# Mutations in a minibinder against a bacterial DUF1257 protein

The target is a bacterial DUF1257 domain-containing protein.

Target sequence: MSHFTSVETKIKNVNLLKRVLKELGYEFTEAEEGQKVQVKGYQGQKTEADMVIHASKTYDIGVRVTEKGVQFISDWWGVETTRGVSEEEFINSITQRYAYHTVKDAVSAKGYTVQEEEVDEHETIKIKVKGYS

Starting binder sequence: SAEELAKELVKLDPNIFVVVINTGKVSAPKPENRKKAEEEKEKLIEELKRSGEPNSPFLFVEIPKD

The two are predicted to dock like this:
């Protein structure tokens, strides 16, 4: 038994979110202006969103854009069962990659150079940055 | 400045922490990251001394997954 549930985030840059989704191997479809796209759930259940991530052949992850940030709406049991990704795994991966790119963009905008990037055994991203104050 | 950049970065995500090596300043909004940030600062200073490279300014940014 499963239902659509939503997860709130502070992600506001949808273009950056799309880059992150592509990097993590997700395909997605955006609604045309003034329209919605359908999000597939359990047993033919559907809901609406501004963008749909095609998690599997039968289950989707919806993206609803709000002033406070994007919300991800999905039948997470179905996504985990068919794609192998839990709600927690999805959100943590998206959030980390989003922060990573936001940091790199901010660093570059200030004229700083990323010298080194590492990922440690806890999947923490470590970035060494050189520049002038 | 590097310190201004560090403050901007930690506003993006409170889980991030930043160490500005040439001043020794640590920006770590979450208290649970402050000890780790100080430890990473000490390691980085020692690493830079061993390498002999003059780097100024130099920032270290950590972005945890969870």
């Amino acid at each position: 038994m499963s239902h659509f549930t939503s997860v709130e985030t502070k992600i506001k840059n949808v273009n950056l979110l799309k880059r992150v989704l592509k990097e993590l191997g997700y395909e997605f479809t955006e609604a045309e202006e003034g329209q919605k796209v359908q999000v597939k759930g359990y047993q033919g259940q559907k809901t609406e969103a501004d963008m749909v991530i095609h998690a599997s052949k039968t289950y989707d992850i919806g993206v609803r854009v709000t002033e406070k940030g994007v919300q991800f709406i999905s039948d997470w049991w179905g996504v985990e069962t068919t794609r192998g990704v839990s709600e927690e795994e999805f959100i943590n991966s998206i959030t980390q990659r989003y922060a990573y790119h936001t940091v790199k963009d901010a660093v570059s905008a200030k004229g700083y150079t990323v010298q080194e990037e590492e990922v440690d055994e806890h999947e923490t991203i470590k970035i060494k940055v050189k520049g002038y104050s | 400045s590097a310190e201004e950049l560090a403050k901007e970065l930690v506003k993006l995500d409170p889980n991030i922490f930043v160490v500005v090596i040439n001043t020794g300043k640590v920006s770590a909004p979450k208290p649970e990251n402050r000890k780790k940030a100080e430890e990473e600062k000490e390691k980085l200073i020692e690493e830079l001394k061993r390498s002999g490279e003059p780097n100024s300014p130099f920032l270290f940014v950590e972005i945890p997954k969870d």

All structures and binding effects described here are computed predictions, not measurements.

1. How does Leu59→Arg stack up against the starting binder, our first working design? It is predicted to fall far behind. Leu59, on the binder's third strand, rests against the target's Tyr112 and pairs with its Val129 through a backbone hydrogen bond. With arginine, no reliable bound arrangement emerges. A likely reason is that a charged group must shed water to enter these largely nonpolar surroundings and gets little in return.

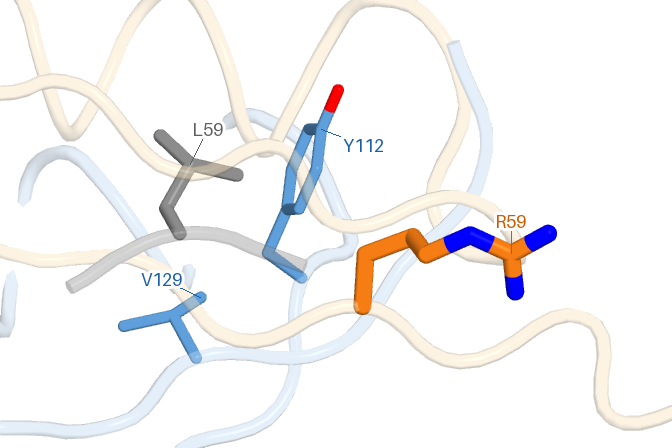
Leu59→Arg, laid onto the earlier design's pose near target Tyr112 and Val129, with the old side chain gray, the new one orange and target residues blue. Throughout, dashed lines are the polar contacts of just the one model drawn; only those that persist from model to model count as bonds in the text.

2. Does Leu5→Asn reduce binding to the target? Yes, predicted binding drops sharply. From the binder's first helix, Leu5 nestles among the target's Ala106, Val107, Lys110 and Tyr112, whereas the asparagine variant cannot be placed with confidence. That patch offers mostly hydrocarbon, including the stem of the lysine, and a short polar amide probably covers it poorly.

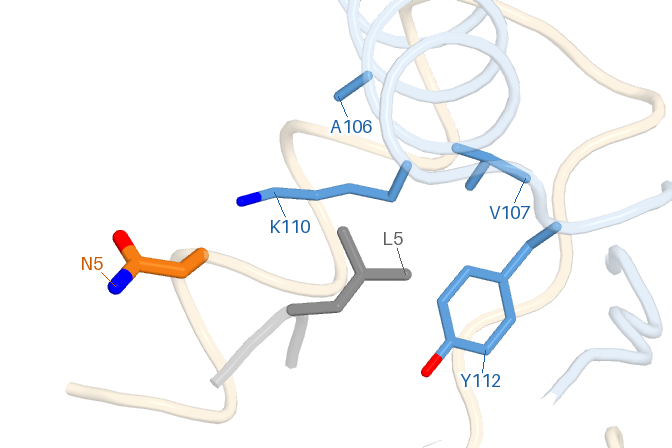
Leu5→Asn, laid onto the earlier design's pose, with target Ala106, Val107, Lys110 and Tyr112.

3. Would Glu40→Gln make a stronger or a weaker candidate? Weaker, the prediction suggests. Glu40, in the binder's second helix, only grazes the target's Lys126, and glutamine keeps no consistent contact with the target. The two side chains are similar in size but differ in charge, so the loss may reflect an attraction to lysine that works without close packing.

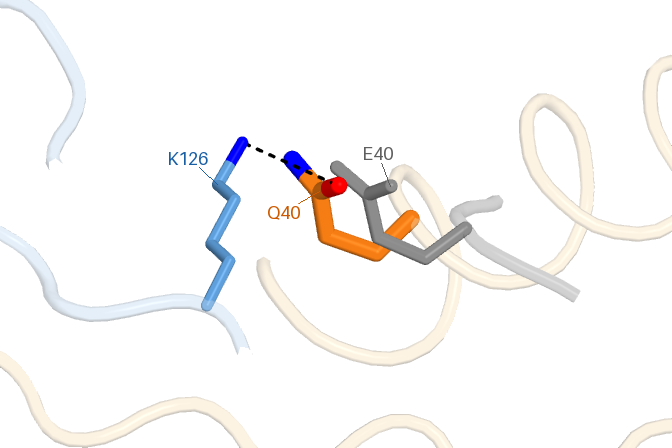
Glu40→Gln, shown with target Lys126.

4. Does Asp66→Gln improve binding, or is it a liability? It improves predicted binding, and the variant becomes the working design. The binder's last residue just brushes the target's Asn92, both before and after, so the contacts do not explain the gain. Removing a negative charge may help because this end of the binder lies near the target's acidic Glu123.

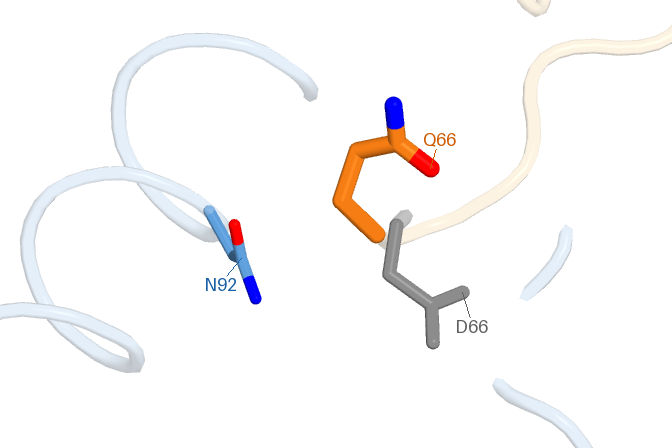
Asp66→Gln, shown with target Asn92.

5. What verdict describes the predicted effect of Lys65→Ser on binding? Decline. Lys65, in the binder's tail, lies along the target's Asn92, Ser93 and Gln96, hydrogen-bonds to Ser93 and forms a salt bridge with Glu123. Serine touches only Glu123, and elsewhere binder Asn55 and Phe58 lose contact with target Lys130 and Tyr112, respectively. The position seems to need lysine's reach, its charge or both.

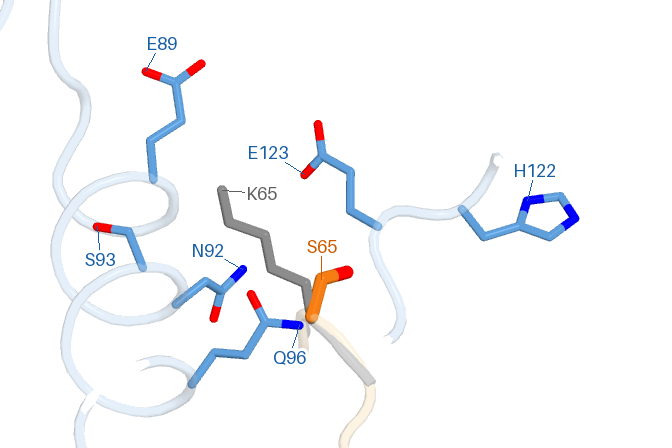
Lys65→Ser among target Glu89, Asn92, Ser93, Gln96, His122 and Glu123.

6. Where does Leu59→Trp stand against the working design? Behind it in predicted binding. Tryptophan keeps leucine's contact and backbone bond with target Val129 and also reaches target Val107 and Tyr112. Its neighbours change partners: binder Pro57 gains a backbone bond to target Gly131, while binder Phe58 loses one to Val129 and trades target Tyr112 for Gln115. The large ring may fit only by disturbing the strand, so touching more of the target need not help.

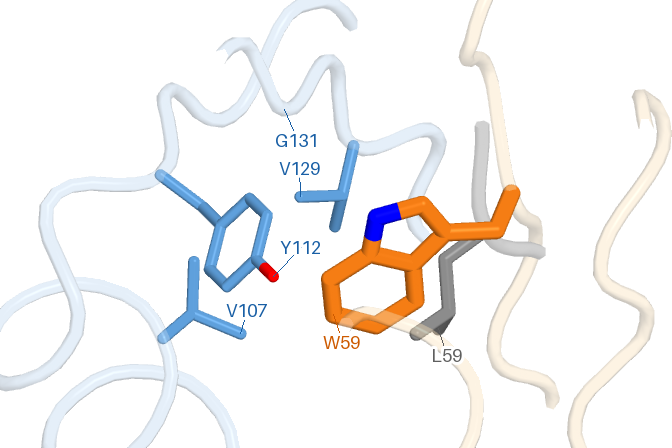
Leu59→Trp, shown with target Val107, Tyr112, Val129 and Gly131.

7. Does Leu9→Glu weaken binding? Yes, and the predicted loss is large. Leu9, a turn beyond Leu5 on the binder's first helix, sits against the target's Val103. The glutamate variant finds no dependable placement on the target. Valine can offer a carboxylate neither a hydrogen bond nor a countercharge, so burying the charge there is probably costly.

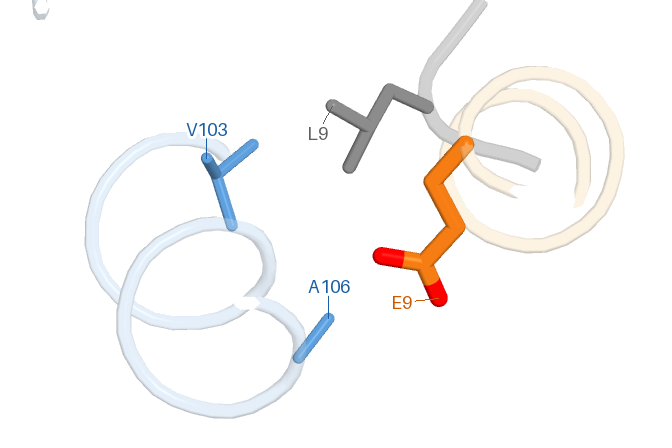
Leu9→Glu, shown with target Val103 and Ala106.

8. Is the Lys65→Thr variant a stronger or a weaker candidate? Weaker, going by the prediction. Threonine touches the target's Gln96 and Glu123, but gives up lysine's salt bridge to Glu123 and hydrogen bond to target Ser93. Together with the serine result, this suggests that a short side chain with a hydroxyl cannot stand in for a long, positively charged one.

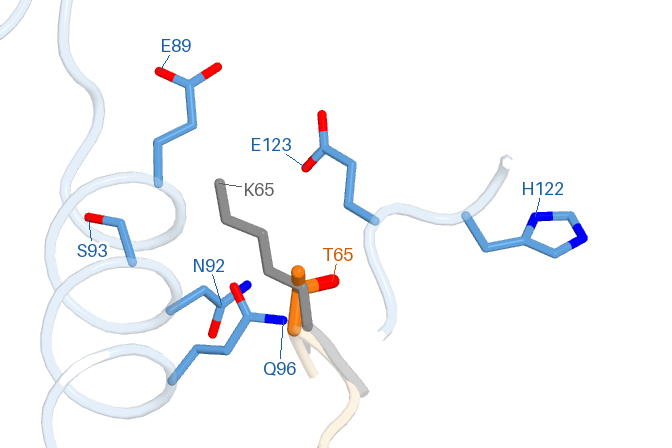
Lys65→Thr among target Glu89, Asn92, Ser93, Gln96, His122 and Glu123.

9. Is Phe60→Arg a help to binding or a liability? It is predicted to be a severe liability. Phe60, on the binder's third strand, lies against the target's Lys126 and Lys128, and with arginine no convincing complex forms. An aromatic ring can rest on the hydrocarbon stems of lysines, whereas arginine presumably brings a positive charge too close to their positive tips.

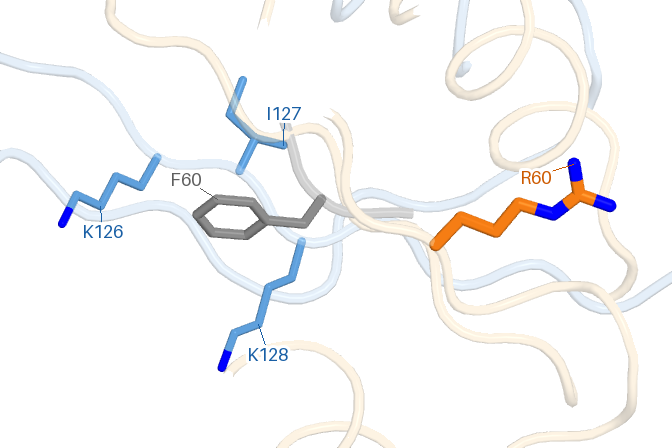
Phe60→Arg, laid onto the earlier design's pose, with target Lys126, Ile127 and Lys128.

10. What does Ala2→Leu mean for predicted binding? Improvement. Alanine, at the start of the binder's first helix, has no lasting contact with the target, while leucine reaches its Tyr112 and Gly131. Binder Ser1 also gains a hydrogen bond from its backbone to Tyr112, and binder Leu9 and Asp13 meet target Val107 and Ala99, respectively. The fuller seating of the helix appears to outweigh the losses, which include the salt bridge from binder Glu47 to target Lys128. Leu2 joins Gln66 in the working design.

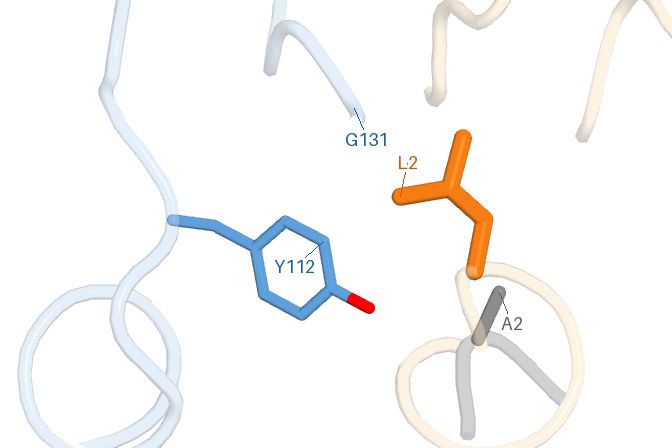
Ala2→Leu, shown with target Tyr112 and Gly131.

11. How does Pro57→Leu compare with the working design? It trails far behind in predicted binding. In the loop leading into the binder's third strand, either residue touches target Gly131 and forms a backbone hydrogen bond with it, so the contacts leave the drop unexplained. Proline's ring restricts the backbone, and that stiffness may hold the strand's entrance ready for pairing.

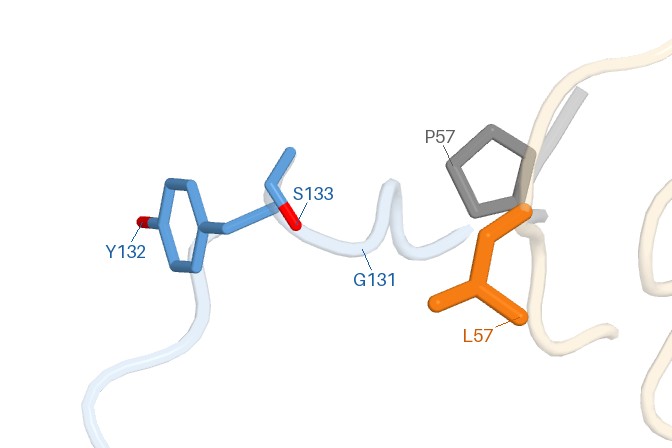
Pro57→Leu, shown with target Gly131, Tyr132 and Ser133.

12. Does Asp13→Trp reduce binding? No, predicted binding holds about steady, and the working design keeps aspartate. Asp13, in the loop after the binder's first helix, touches only target Ala99. Tryptophan extends to the target's Lys10, Ile11, Thr95 and Tyr98 as well. Why that wider footprint brings no benefit is not evident from the contacts.

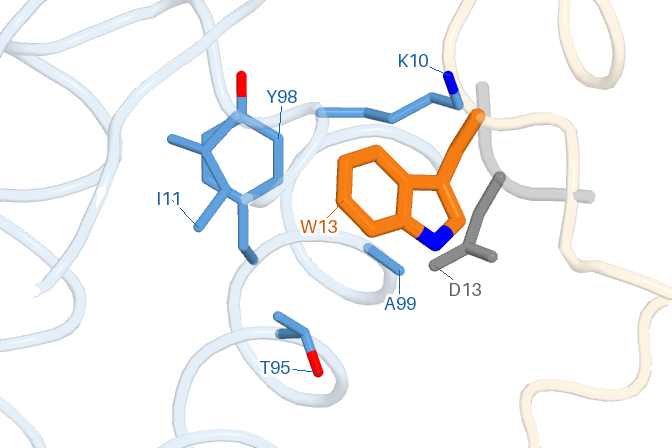
Asp13→Trp among target Lys10, Ile11, Thr95, Tyr98 and Ala99.

13. Would Leu59→Met give a stronger or a weaker candidate? Neither; it is predicted to be about equivalent, so leucine stays. Methionine preserves both the packing and the backbone bond with target Val129, although binder Leu5 and Leu9 lose touch with target Lys110 and Val107, respectively. Set beside arginine and tryptophan, it suggests that this site suits a nonpolar side chain of moderate size.

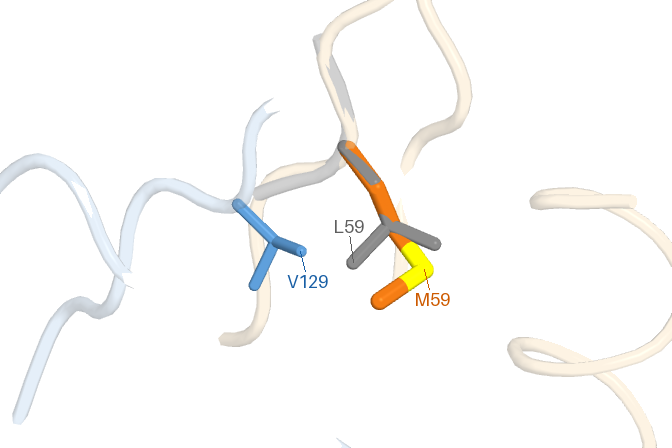
Leu59→Met, shown with target Val129.

14. Does Glu62→Phe help binding or hurt it? It helps predicted binding and enters the working design. Glu62, on the binder's third strand, rests against target Lys126, though without the salt bridge seen in the starting complex. Phenylalanine covers both that lysine and target Thr124, and binder Phe60 also comes against Lys126. A broad ring lying across the target's strand seems to repay the loss of a salt bridge from binder Glu40 to Lys126 and of binder Phe58's contact with target Gln115.

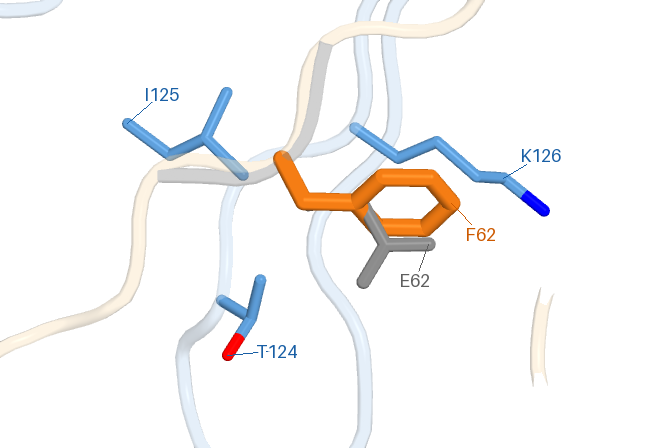
Glu62→Phe, shown with target Thr124, Ile125 and Lys126.

15. How does Leu5→Met measure up to the working design? Roughly level in predicted binding, so it is not carried forward. Leucine here touches the target's Lys110 and Tyr112, and methionine adds its Ala106 and Val107, while binder Glu53 gains a salt bridge to target Lys128. Given the asparagine result, nonpolar character probably matters more at this position than exact shape.

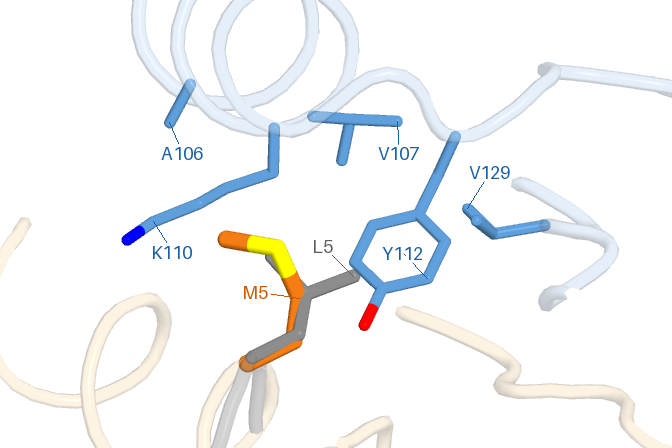
Leu5→Met among target Ala106, Val107, Lys110, Tyr112 and Val129.

16. Does Asp13→Leu cost any binding? No, the prediction is about the same, and aspartate again stays. Leucine keeps the contact with target Ala99 and adds target Tyr98 and Thr102. Meanwhile the binder's first helix gains target Ala106 but loses its contacts with Thr102, Val107 and Lys110. These changes may cancel, and as with tryptophan, more nonpolar surface in this loop brings no clear advantage.

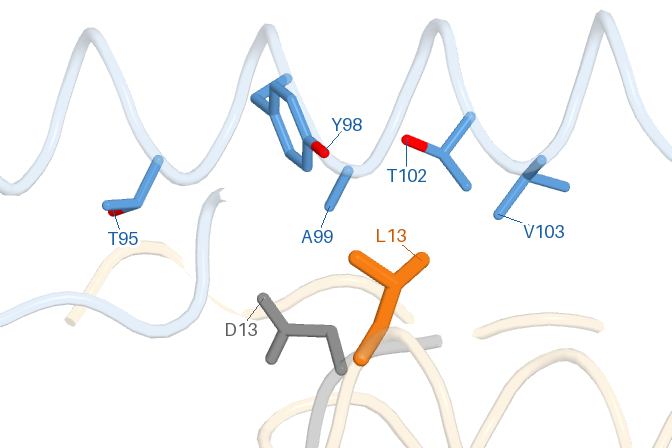
Asp13→Leu among target Thr95, Tyr98, Ala99, Thr102 and Val103.

17. Does Phe62→Tyr make the candidate stronger or weaker? Neither, as far as the prediction can tell, and phenylalanine remains. Both rings lie against the target's Thr124 and Lys126. The added hydroxyl makes no new hydrogen bond to the target, which fits the idea that the ring itself provides the useful contact.

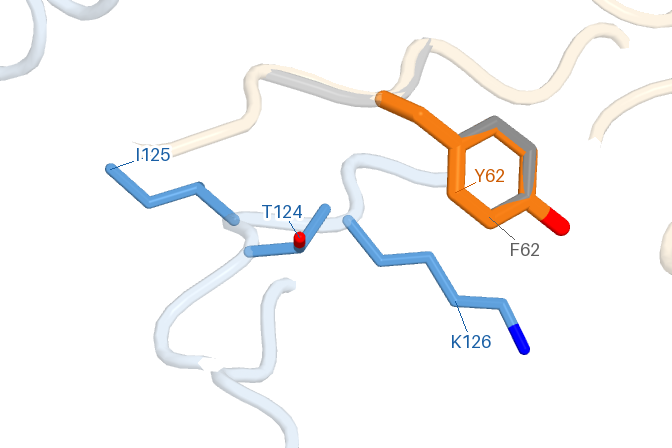
Phe62→Tyr, shown with target Thr124, Ile125 and Lys126.

18. Is Phe62→Trp an asset or a liability? Neither; its predicted effect is about neutral, leaving the working design unchanged. The larger ring covers the same target residues, Thr124 and Lys126. Other contacts shift, with binder Val61 exchanging target Val103 for Ile127 and the first helix losing some packing. Position 62 appears to accept aromatic rings of different sizes about equally.

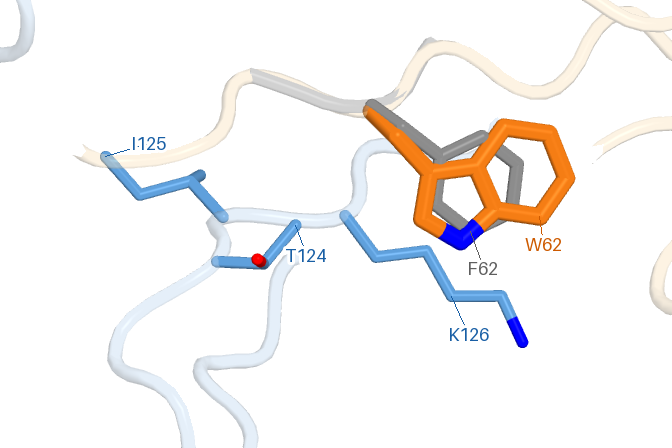
Phe62→Trp, shown with target Thr124, Ile125 and Lys126.

The best design in the series is the Ala2→Leu/Glu62→Phe/Asp66→Gln variant from trial 14. It is predicted to bind far better than the start, and its interface is modelled with confidence.

Final binder sequence: SLEELAKELVKLDPNIFVVVINTGKVSAPKPENRKKAEEEKEKLIEELKRSGEPNSPFLFVFIPKQ

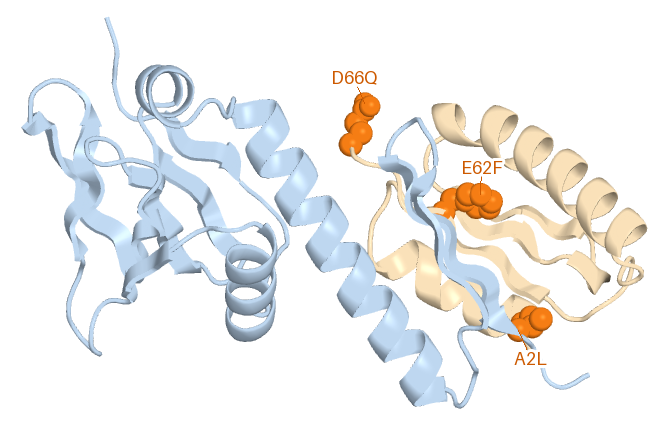
The final complex, with the target pale blue, the binder pale orange and the side chains of Ala2→Leu/Glu62→Phe/Asp66→Gln as orange spheres.

What, then, does this target want from a binder? The predictions favor a strand that pairs with the target's own, with binder Pro57, Leu59, Val61 and Ile63 bonding backbone to backbone with target Gly131, Val129, Ile127 and Ile125. Along it they prefer proline at 57, a medium nonpolar side chain at 59, and aromatic rings at 60 and 62 over target Thr124, Lys126 and Lys128. On the binder's first helix they favor leucine at 2 and 9 and leucine or methionine at 5, covering the target surface around Val103, Val107 and Tyr112. At the edges they prefer the binder's Lys65, reaching target Glu89 and Glu123, along with glutamate over glutamine at 40 and glutamine over aspartate at 66.

The predictions argue against charged or polar replacements at binder positions 5, 9 and 59, a positive charge at 60, a bulky ring at 59, leucine at 57 and short side chains at 65. Extra contact alone, as at position 13, is no assurance of better predicted binding.